# A helical minibinder against a LivG-like protein from Profftella

The binder covers a surface of loops, helices and a short stretch of strand, where phenylalanines and aliphatic side chains lie among lysines and asparagines. This surface belongs to the target, a LivG-like ABC transporter ATP-binding protein from Profftella, whose sequence here may represent a single domain. The binder has 75 residues and four helices, the last of which supplies much of the interface.

Target sequence: MTSILKIFNVTKCLNNFLVINNVNFSLKRGEILGITGNNESGKTILARIISGFIIQDKGDIFFQKKIINSFLPFKRVKLGIIHIFQNKNLFNNLSVLDNVTISILFGSNDNINLIYSRQKAFEYLKFVGLQKFFNSKINTLTRLNKQKLKLAKAFGAKPKIILLDEIMSGLNKIEVLKLAKIIEKIRNLDISILFIDKNFSAIKILVDRLLVLYRGNKIADDFPKKILSDKILLNKLS

Starting binder: MSKKKITAKELAEIIANADEDPKSFIEAIKQLRNMPEDEQERLLLKAYGELIKYFDTEDEAYDVFYEFLIHLAPN

The predicted pose of the binder on its target:
Amino acid sequence: MTSILKIFNVTKCLNNFLVINNVNFSLKRGEILGITGNNESGKTILARIISGFIIQDKGDIFFQKKIINSFLPFKRVKLGIIHIFQNKNLFNNLSVLDNVTISILFGSNDNINLIYSRQKAFEYLKFVGLQKFFNSKINTLTRLNKQKLKLAKAFGAKPKIILLDEIMSGLNKIEVLKLAKIIEKIRNLDISILFIDKNFSAIKILVDRLLVLYRGNKIADDFPKKILSDKILLNKLS
Amino acid sequence: MSKKKITAKELAEIIANADEDPKSFIEAIKQLRNMPEDEQERLLLKAYGELIKYFDTEDEAYDVFYEFLIHLAPN
């Protein structure tokens, strides 16, 4: 089984502060790889390095065995490397269906096909379980349903890798379970996932392997069960 | 029809005001999709720098800009 993404000896300093220190890992095709750590671990910076918004000072990023170090953010999006971060939604006065429709208006050609785009948008909504809310305004959605909408809009970019950056934040235990089921469905479409989160309930049920970042260092890479039972590692996650 | 090049400041303003003017947002996507790739990428980088000025935090600008990139991508 070959890796779809490889992070090799990646280092970043910001303001003379070493925020990512010689980090190495691989994401296998169809894998859900968890990355956890506290707010000072470097998780967000690492996600932005992978998305191309922060350029590493050292090391290489490989996508499908090709170095992508020089690729700018939009080129990485076109490769199918999609980062879902926060949930500042656009078009809050438009319907859920209209929001997804807009994200796919321009398909593979120059011409807008509104009928096709709306049909496809509705299919994406059904996939994430939002079909009942198709005519709702974004600002009336729960946090869970806003996260589902973000996932639905991302399908327009034909993702191969999704970076899920704290997508479980602010969700209760029942909502975490509901969103986790959708994430498993996404993985089953042969989409690889970096699950960057601190929610241990979600990690336990979703993640195949878990990395622990601490002050820019990878200090663990093991099965979630082993890491979440390690008192020393747990103290560093708080 | 205007053939004037959209500037980085204009693109940032359109993205920042997308909720108020979705039509300009959609037109900007159309214009960028018709640009040569190198020109498109340079414009996007400069526009991100301008977009940061519209928000209290860079995280907010990043999220909004990234959504524009997703809408710009082929599907």

All structures and outcomes here are expectations from structure prediction, and real binding may differ. Each step makes substitutions in the binder and is compared with the running best.

## Helix 4 across the central surface

Step 1, p.Tyr62Phe + p.Leu69Thr, ranks far worse than the starting design, which remains the running best. Binder Tyr62 hydrogen-bonds to target Ser51 and His83, and phenylalanine loses those bonds along with the contact to Arg48. Binder Leu69 rests against target Phe53, Pro73, Phe74 and Val77, whereas the shorter, more polar threonine reaches only Phe74. Either loss could matter, and this pair cannot separate them.

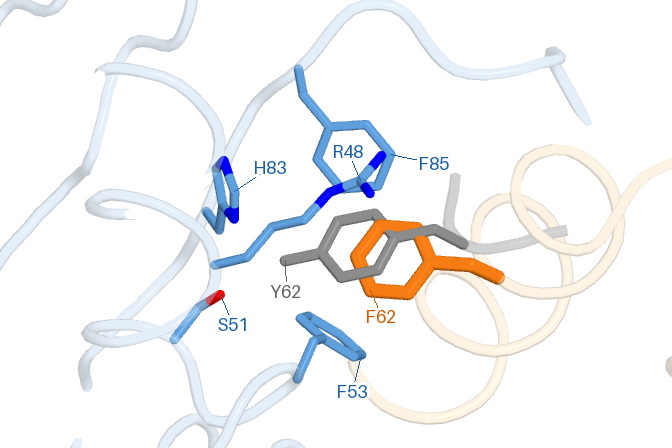
The p.Tyr62Phe substitution beside target Arg48, Ser51, Phe53, His83 and Phe85, with the old side chain gray, the new one orange and target residues blue. Here and below, any dashes link polar atoms that lie close in one sampled model; only those that persist from model to model count as bonds in the text.

With p.Glu60Asp + p.Pro74Ser in step 2, the modelled interface improves, and both substitutions enter the running best. Asp60 lies against target Lys88, which the glutamate only grazes. At the end of helix 4, Ser74 meets target Gly156 where the proline meets Lys78. Serine offers more backbone freedom and a hydroxyl, which may help the helix end settle, though neither change is tested alone here.

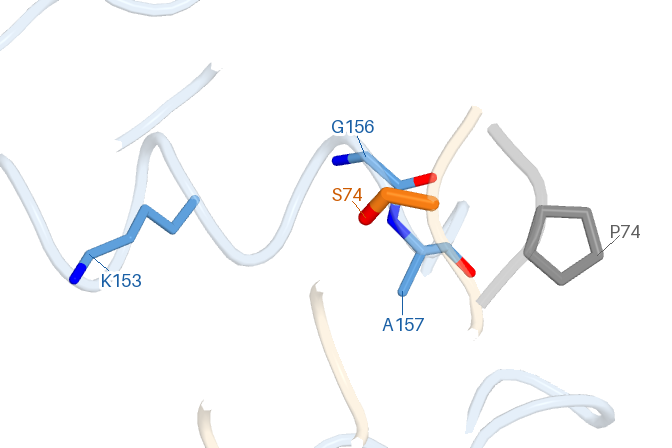
The p.Pro74Ser substitution near target Lys153, Gly156 and Ala157, with the old binder laid onto the new pose.

Step 3, p.Leu69Met, leaves the ranking essentially unchanged and is not kept. Methionine reaches the same target residues as leucine: Phe53, Pro73, Phe74 and Val77. This nonpolar patch appears to accept either shape.

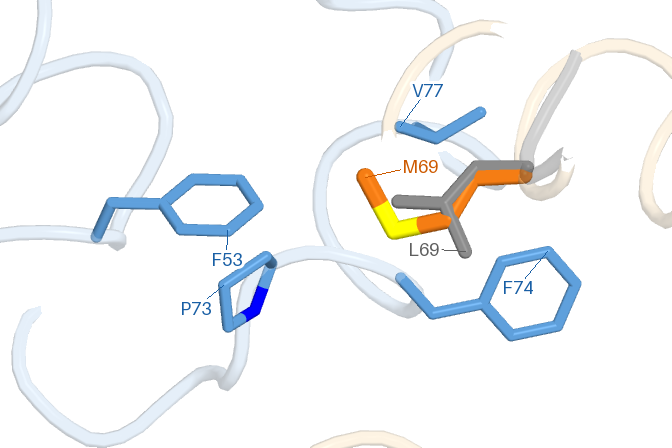
The p.Leu69Met substitution among target Phe53, Pro73, Phe74 and Val77.

In step 4, p.His71Ala is superior by the score and joins the running best. The histidine touches target Ile102, while alanine sits against Ser103. Removing a bulky polar ring may let the helix fit more comfortably, and alanine favors helical structure. Contacts also shift around binder Asp19, so the cause need not be wholly local.

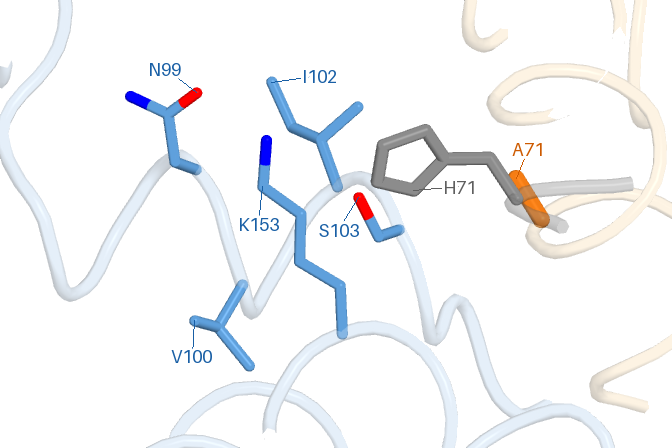
The p.His71Ala substitution near target Asn99, Val100, Ile102, Ser103 and Lys153.

Step 5 repeats p.Leu69Met, now alongside Ala71, and the design ranks about level with the running best. Methionine again preserves the contacts with target Phe53, Pro73, Phe74 and Val77, so the tolerance holds in both backgrounds. Leucine stays.

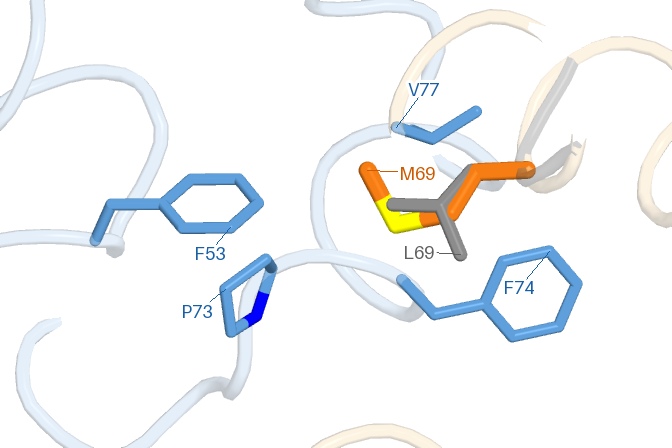
The p.Leu69Met substitution in the Ala71 binder, with target Phe53, Pro73, Phe74 and Val77.

For p.Tyr62Trp in step 6, the score shows no real change, and tyrosine is retained. Tryptophan gives up the hydrogen bonds to target Ser51 and His83, keeps Phe53 and Phe85, and adds Pro73. Those bonds therefore seem dispensable, at least when a larger ring takes their place. This shifts suspicion for step 1 toward Thr69 without proving the case.

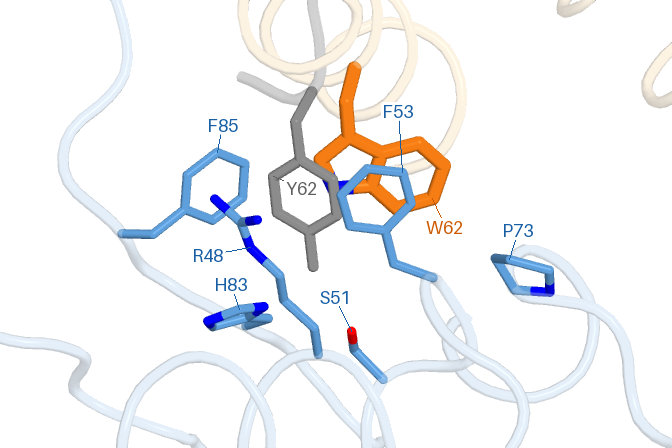
The p.Tyr62Trp substitution with target Arg48, Ser51, Phe53, Pro73, His83 and Phe85.

## Helix 2 and the acidic side of helix 4

Step 7, p.Asn34Ser, ranks about the same and is set aside. Asn34, in binder helix 2, touches target Asn109 and hydrogen-bonds to Asp110, while serine only brushes Asn109. The bond to this target loop apparently contributes little.

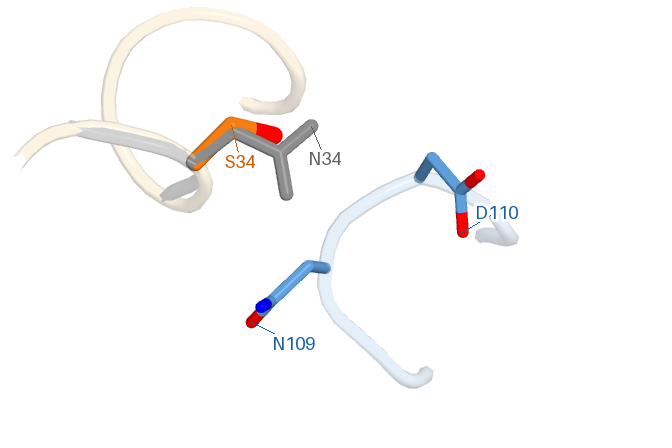
The p.Asn34Ser substitution beside target Asn109 and Asp110.

The modelled interface holds steady with p.Pro22Ala in step 8. Near the start of helix 2, the proline touches target Leu94, and alanine touches Phe91 instead. One small nonpolar contact seems to replace another, and the running best keeps Pro22.

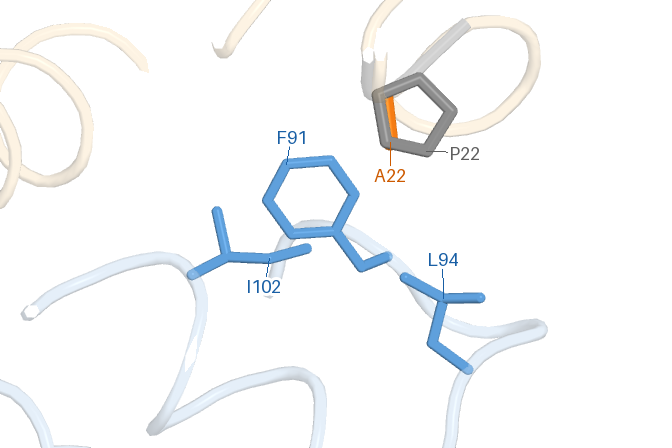
The p.Pro22Ala substitution near target Phe91, Leu94 and Ile102.

Step 9, p.Glu67Met, is neither superior nor inferior by the score, so Glu67 stays. This helix 4 glutamate forms a salt bridge with target Lys153, hydrogen-bonds to Ser103, and lies against Leu90 and Phe91. Methionine keeps only Phe91. The contacts do not explain why so much loss is tolerated, although a partly buried charge also pays to shed water, which could offset its bonds.

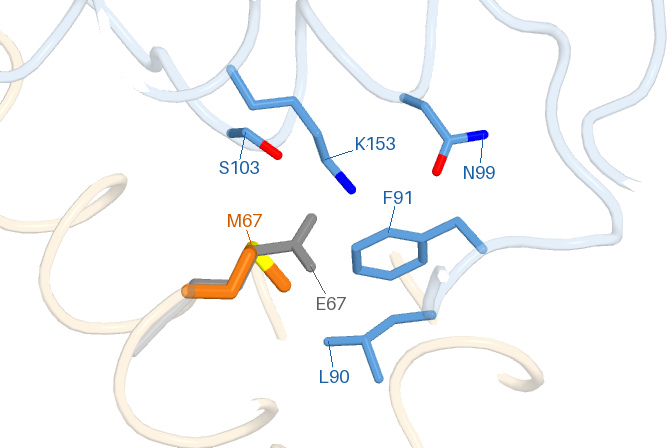
The p.Glu67Met substitution with target Leu90, Phe91, Asn99, Ser103 and Lys153.

Step 10 restores the original glutamate with p.Asp60Glu, and the ranking hardly moves. The close contact with target Lys88 becomes marginal again, with no other contacts gained or lost. This points to Ser74 as the likelier source of the gain in step 2, although the background now includes Ala71. Asp60 is retained.

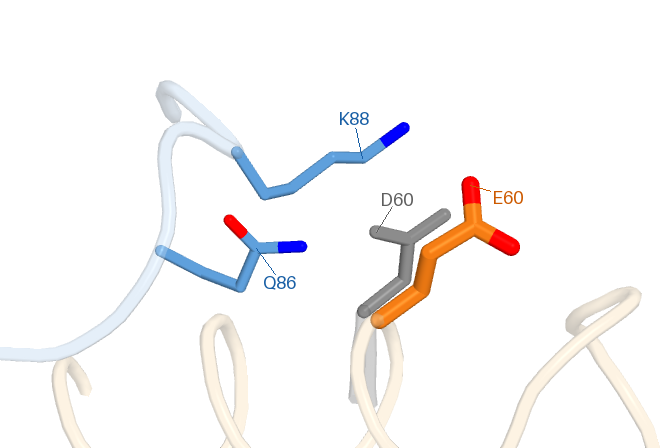
The p.Asp60Glu substitution beside target Gln86 and Lys88.

With p.Lys30Ile in step 11, the design ranks on a par with the running best and is not adopted. Both side chains at this helix 2 position touch target Ile112. The hydrocarbon stem of lysine may already supply what that contact needs.

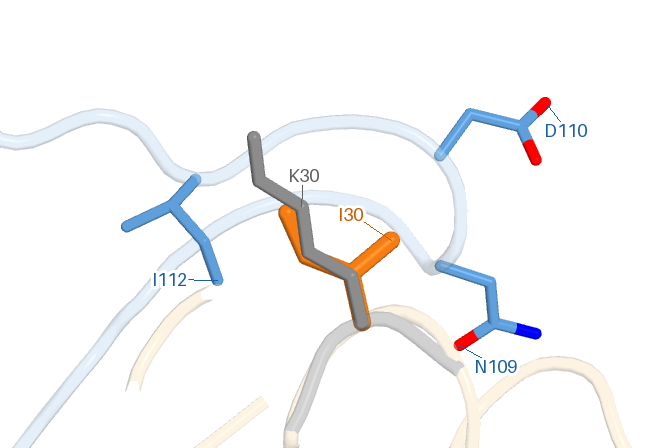
The p.Lys30Ile substitution near target Asn109, Asp110 and Ile112.

## The far end of helix 4 and its neighbors

The modelled interface deteriorates with p.Ile70Asp in step 12, so Ile70 stays. The isoleucine only skims target Ile82, Ser103, Lys153 and Ala157, and aspartate sits just as loosely near Val77, Ile82, Ser103 and Ala157. The likely cost is a charge in largely nonpolar surroundings with no salt bridge to compensate. A residue with little direct contact can still be chemically restricted.

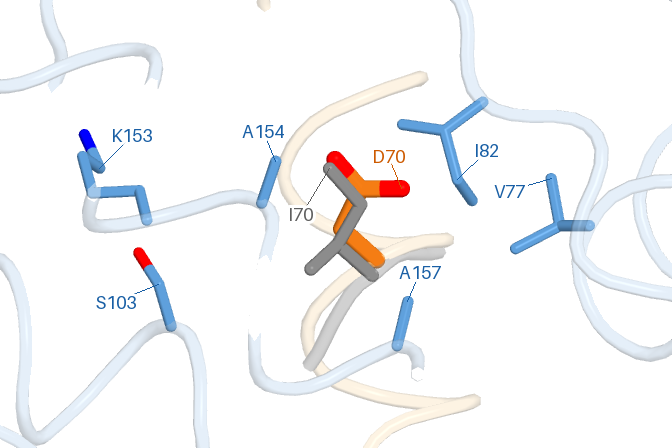
The p.Ile70Asp substitution among target Val77, Ile82, Ser103, Lys153, Ala154 and Ala157.

Step 13, p.Glu41Tyr + p.Leu69Val, is far inferior by the score and is discarded. In helix 3, Tyr41 keeps the glutamate's contact with target Leu72, adds Lys75 and hydrogen-bonds to the backbone of target Ser70. Val69 keeps target Phe74 and Val77 but loses Phe53 and Pro73, as threonine does in step 1. Valine and threonine are both short and branched near the backbone, which suits a helix poorly, while leucine and methionine span the patch. Position 69 is thus the likely culprit, though neither short residue is tested alone.

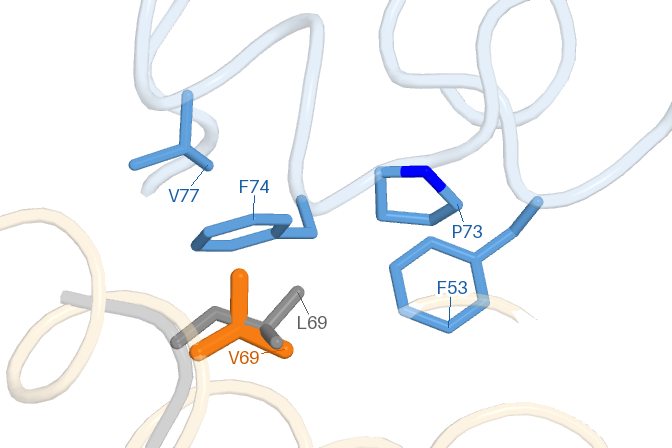
The p.Leu69Val substitution with target Phe53, Pro73, Phe74 and Val77.

In step 14, p.Asp59His + p.Ile70Tyr ranks worse, and neither is carried forward. Near the start of helix 4, His59 trades the aspartate's salt bridge with target Arg48 for a hydrogen bond and loses Gln86. Tyr70 gains contact with target Ile82 and Ala154 and bonds to the His83 backbone. The lost charge pair or the added bulk could be responsible, and the new contacts do not make up the difference.

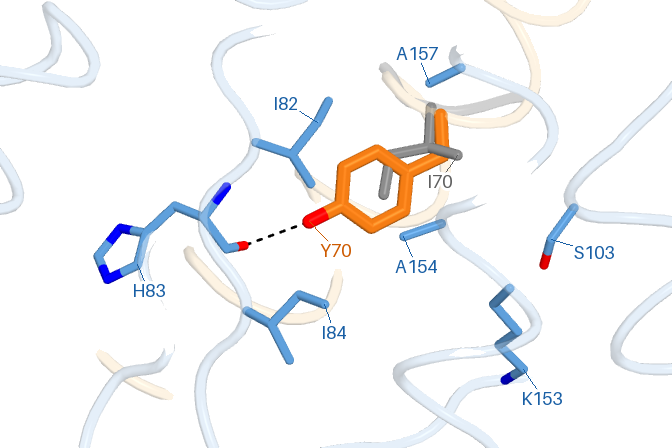
The p.Ile70Tyr substitution near target Ile82, His83, Ile84, Ser103, Lys153, Ala154 and Ala157.

Step 15, p.Leu72Lys, is inferior by the score, and the binder keeps its leucine. Both side chains touch target Phe74, so the local contacts alone do not explain the drop. Lysine is plausibly a poorer cover for the aromatic ring, and it brings positive charge toward a target segment carrying Lys75 and Lys78.

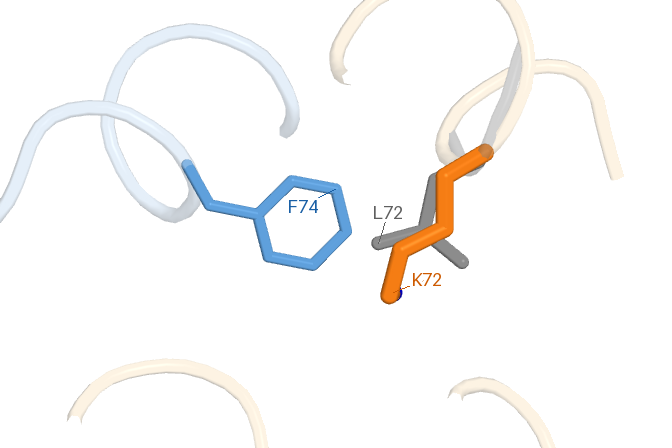
The p.Leu72Lys substitution against target Phe74.

## Along the target's loops

With p.Asn34Lys in step 16, the modelled interface is effectively unchanged, and Asn34 stays. Lysine replaces the hydrogen bond to target Asp110 with a salt bridge and loses contact with Asn109. Together with the serine result, this suggests an edge position where water competes for polar partners.

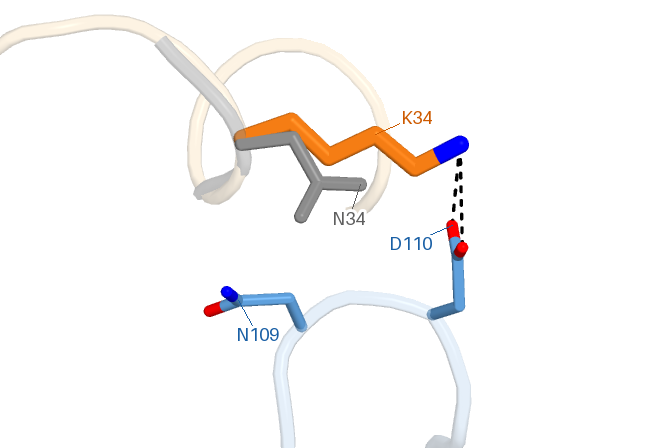
The p.Asn34Lys substitution beside target Asn109 and Asp110.

Step 17, p.Phe25Tyr, ranks level with the running best and is not kept. Either ring in helix 2 lies against target Leu90, Phe91 and Ile102. The added hydroxyl appears to fit but finds no hydrogen-bond partner on the target.

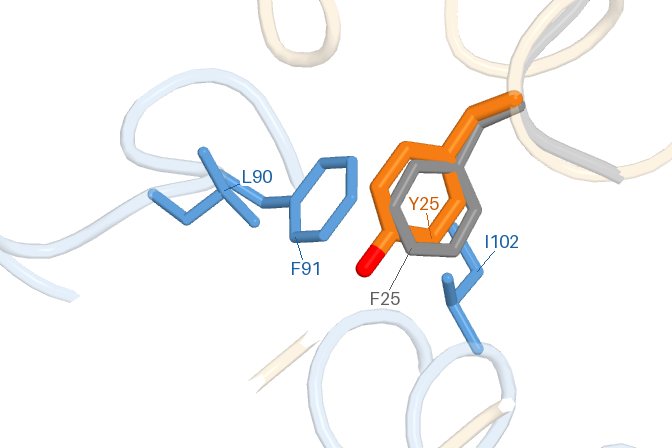
The p.Phe25Tyr substitution with target Leu90, Phe91 and Ile102.

Under p.Leu44Ile + p.Asp63Lys in step 18, the modelled interface deteriorates, and both are dropped. Ile44, in helix 3, keeps the leucine's contact with target Phe74. Asp63, in helix 4, lies against target Lys88 and hydrogen-bonds to its backbone, whereas Lys63 leaves that residue, touches Asn87 and bonds to the Gln86 backbone. Binder Asp60 also loses Lys88. Charge reversal beside a target lysine is the more plausible cause, but it is not isolated.

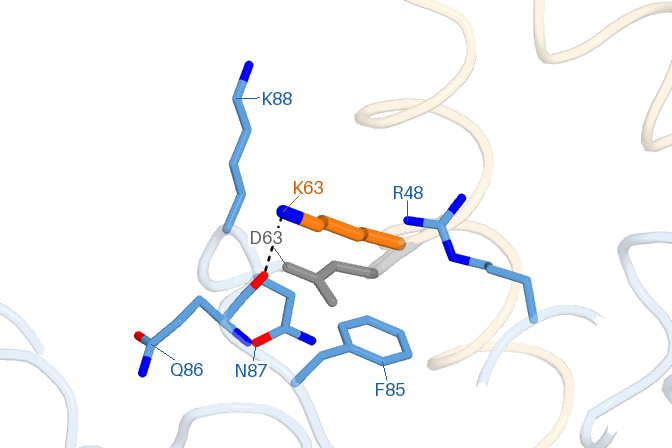
The p.Asp63Lys substitution near target Arg48, Phe85, Gln86, Asn87 and Lys88.

## What this surface asks of a binder

The best design overall is the one from step 4, carrying p.Glu60Asp + p.His71Ala + p.Pro74Ser. It ranks better than the start, and its interface is predicted with confidence.

Final binder: MSKKKITAKELAEIIANADEDPKSFIEAIKQLRNMPEDEQERLLLKAYGELIKYFDTEDDAYDVFYEFLIALASN

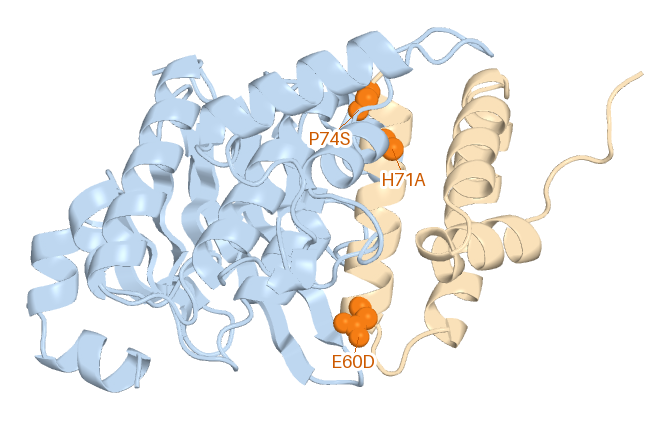
The whole final complex, with the target pale blue, the binder pale orange and side chains that differ from the start as orange spheres.

The predictions favor a binder anchored by helix 4 on the nonpolar patch of target Phe53, Pro73, Phe74 and Val77. Binder position 69 does well with leucine or methionine, position 72 with leucine, and position 62 with tyrosine or tryptophan. Binder Tyr66, never varied, bonds to the target backbone at Ile81 and His83. In helix 2, an aromatic ring at position 25 covers target Leu90, Phe91 and Ile102.

Toward the end of helix 4, the predictions favor isoleucine at 70, a small alanine at 71 and probably serine at 74, which in the final model bonds to the backbone of target Ser103 and Gly156. Aspartates at binder positions 59 and 63, facing target Arg48 and Lys88, are worth keeping, though the evidence comes from paired substitutions. Binder positions 22, 30, 34, 60 and 67 tolerate the alternatives tried.

The predictions argue against aspartate at binder position 70 and lysine at 72. Less certainly, they argue against short branched residues at 69, a bulky ring at 70 and positive charge at 63.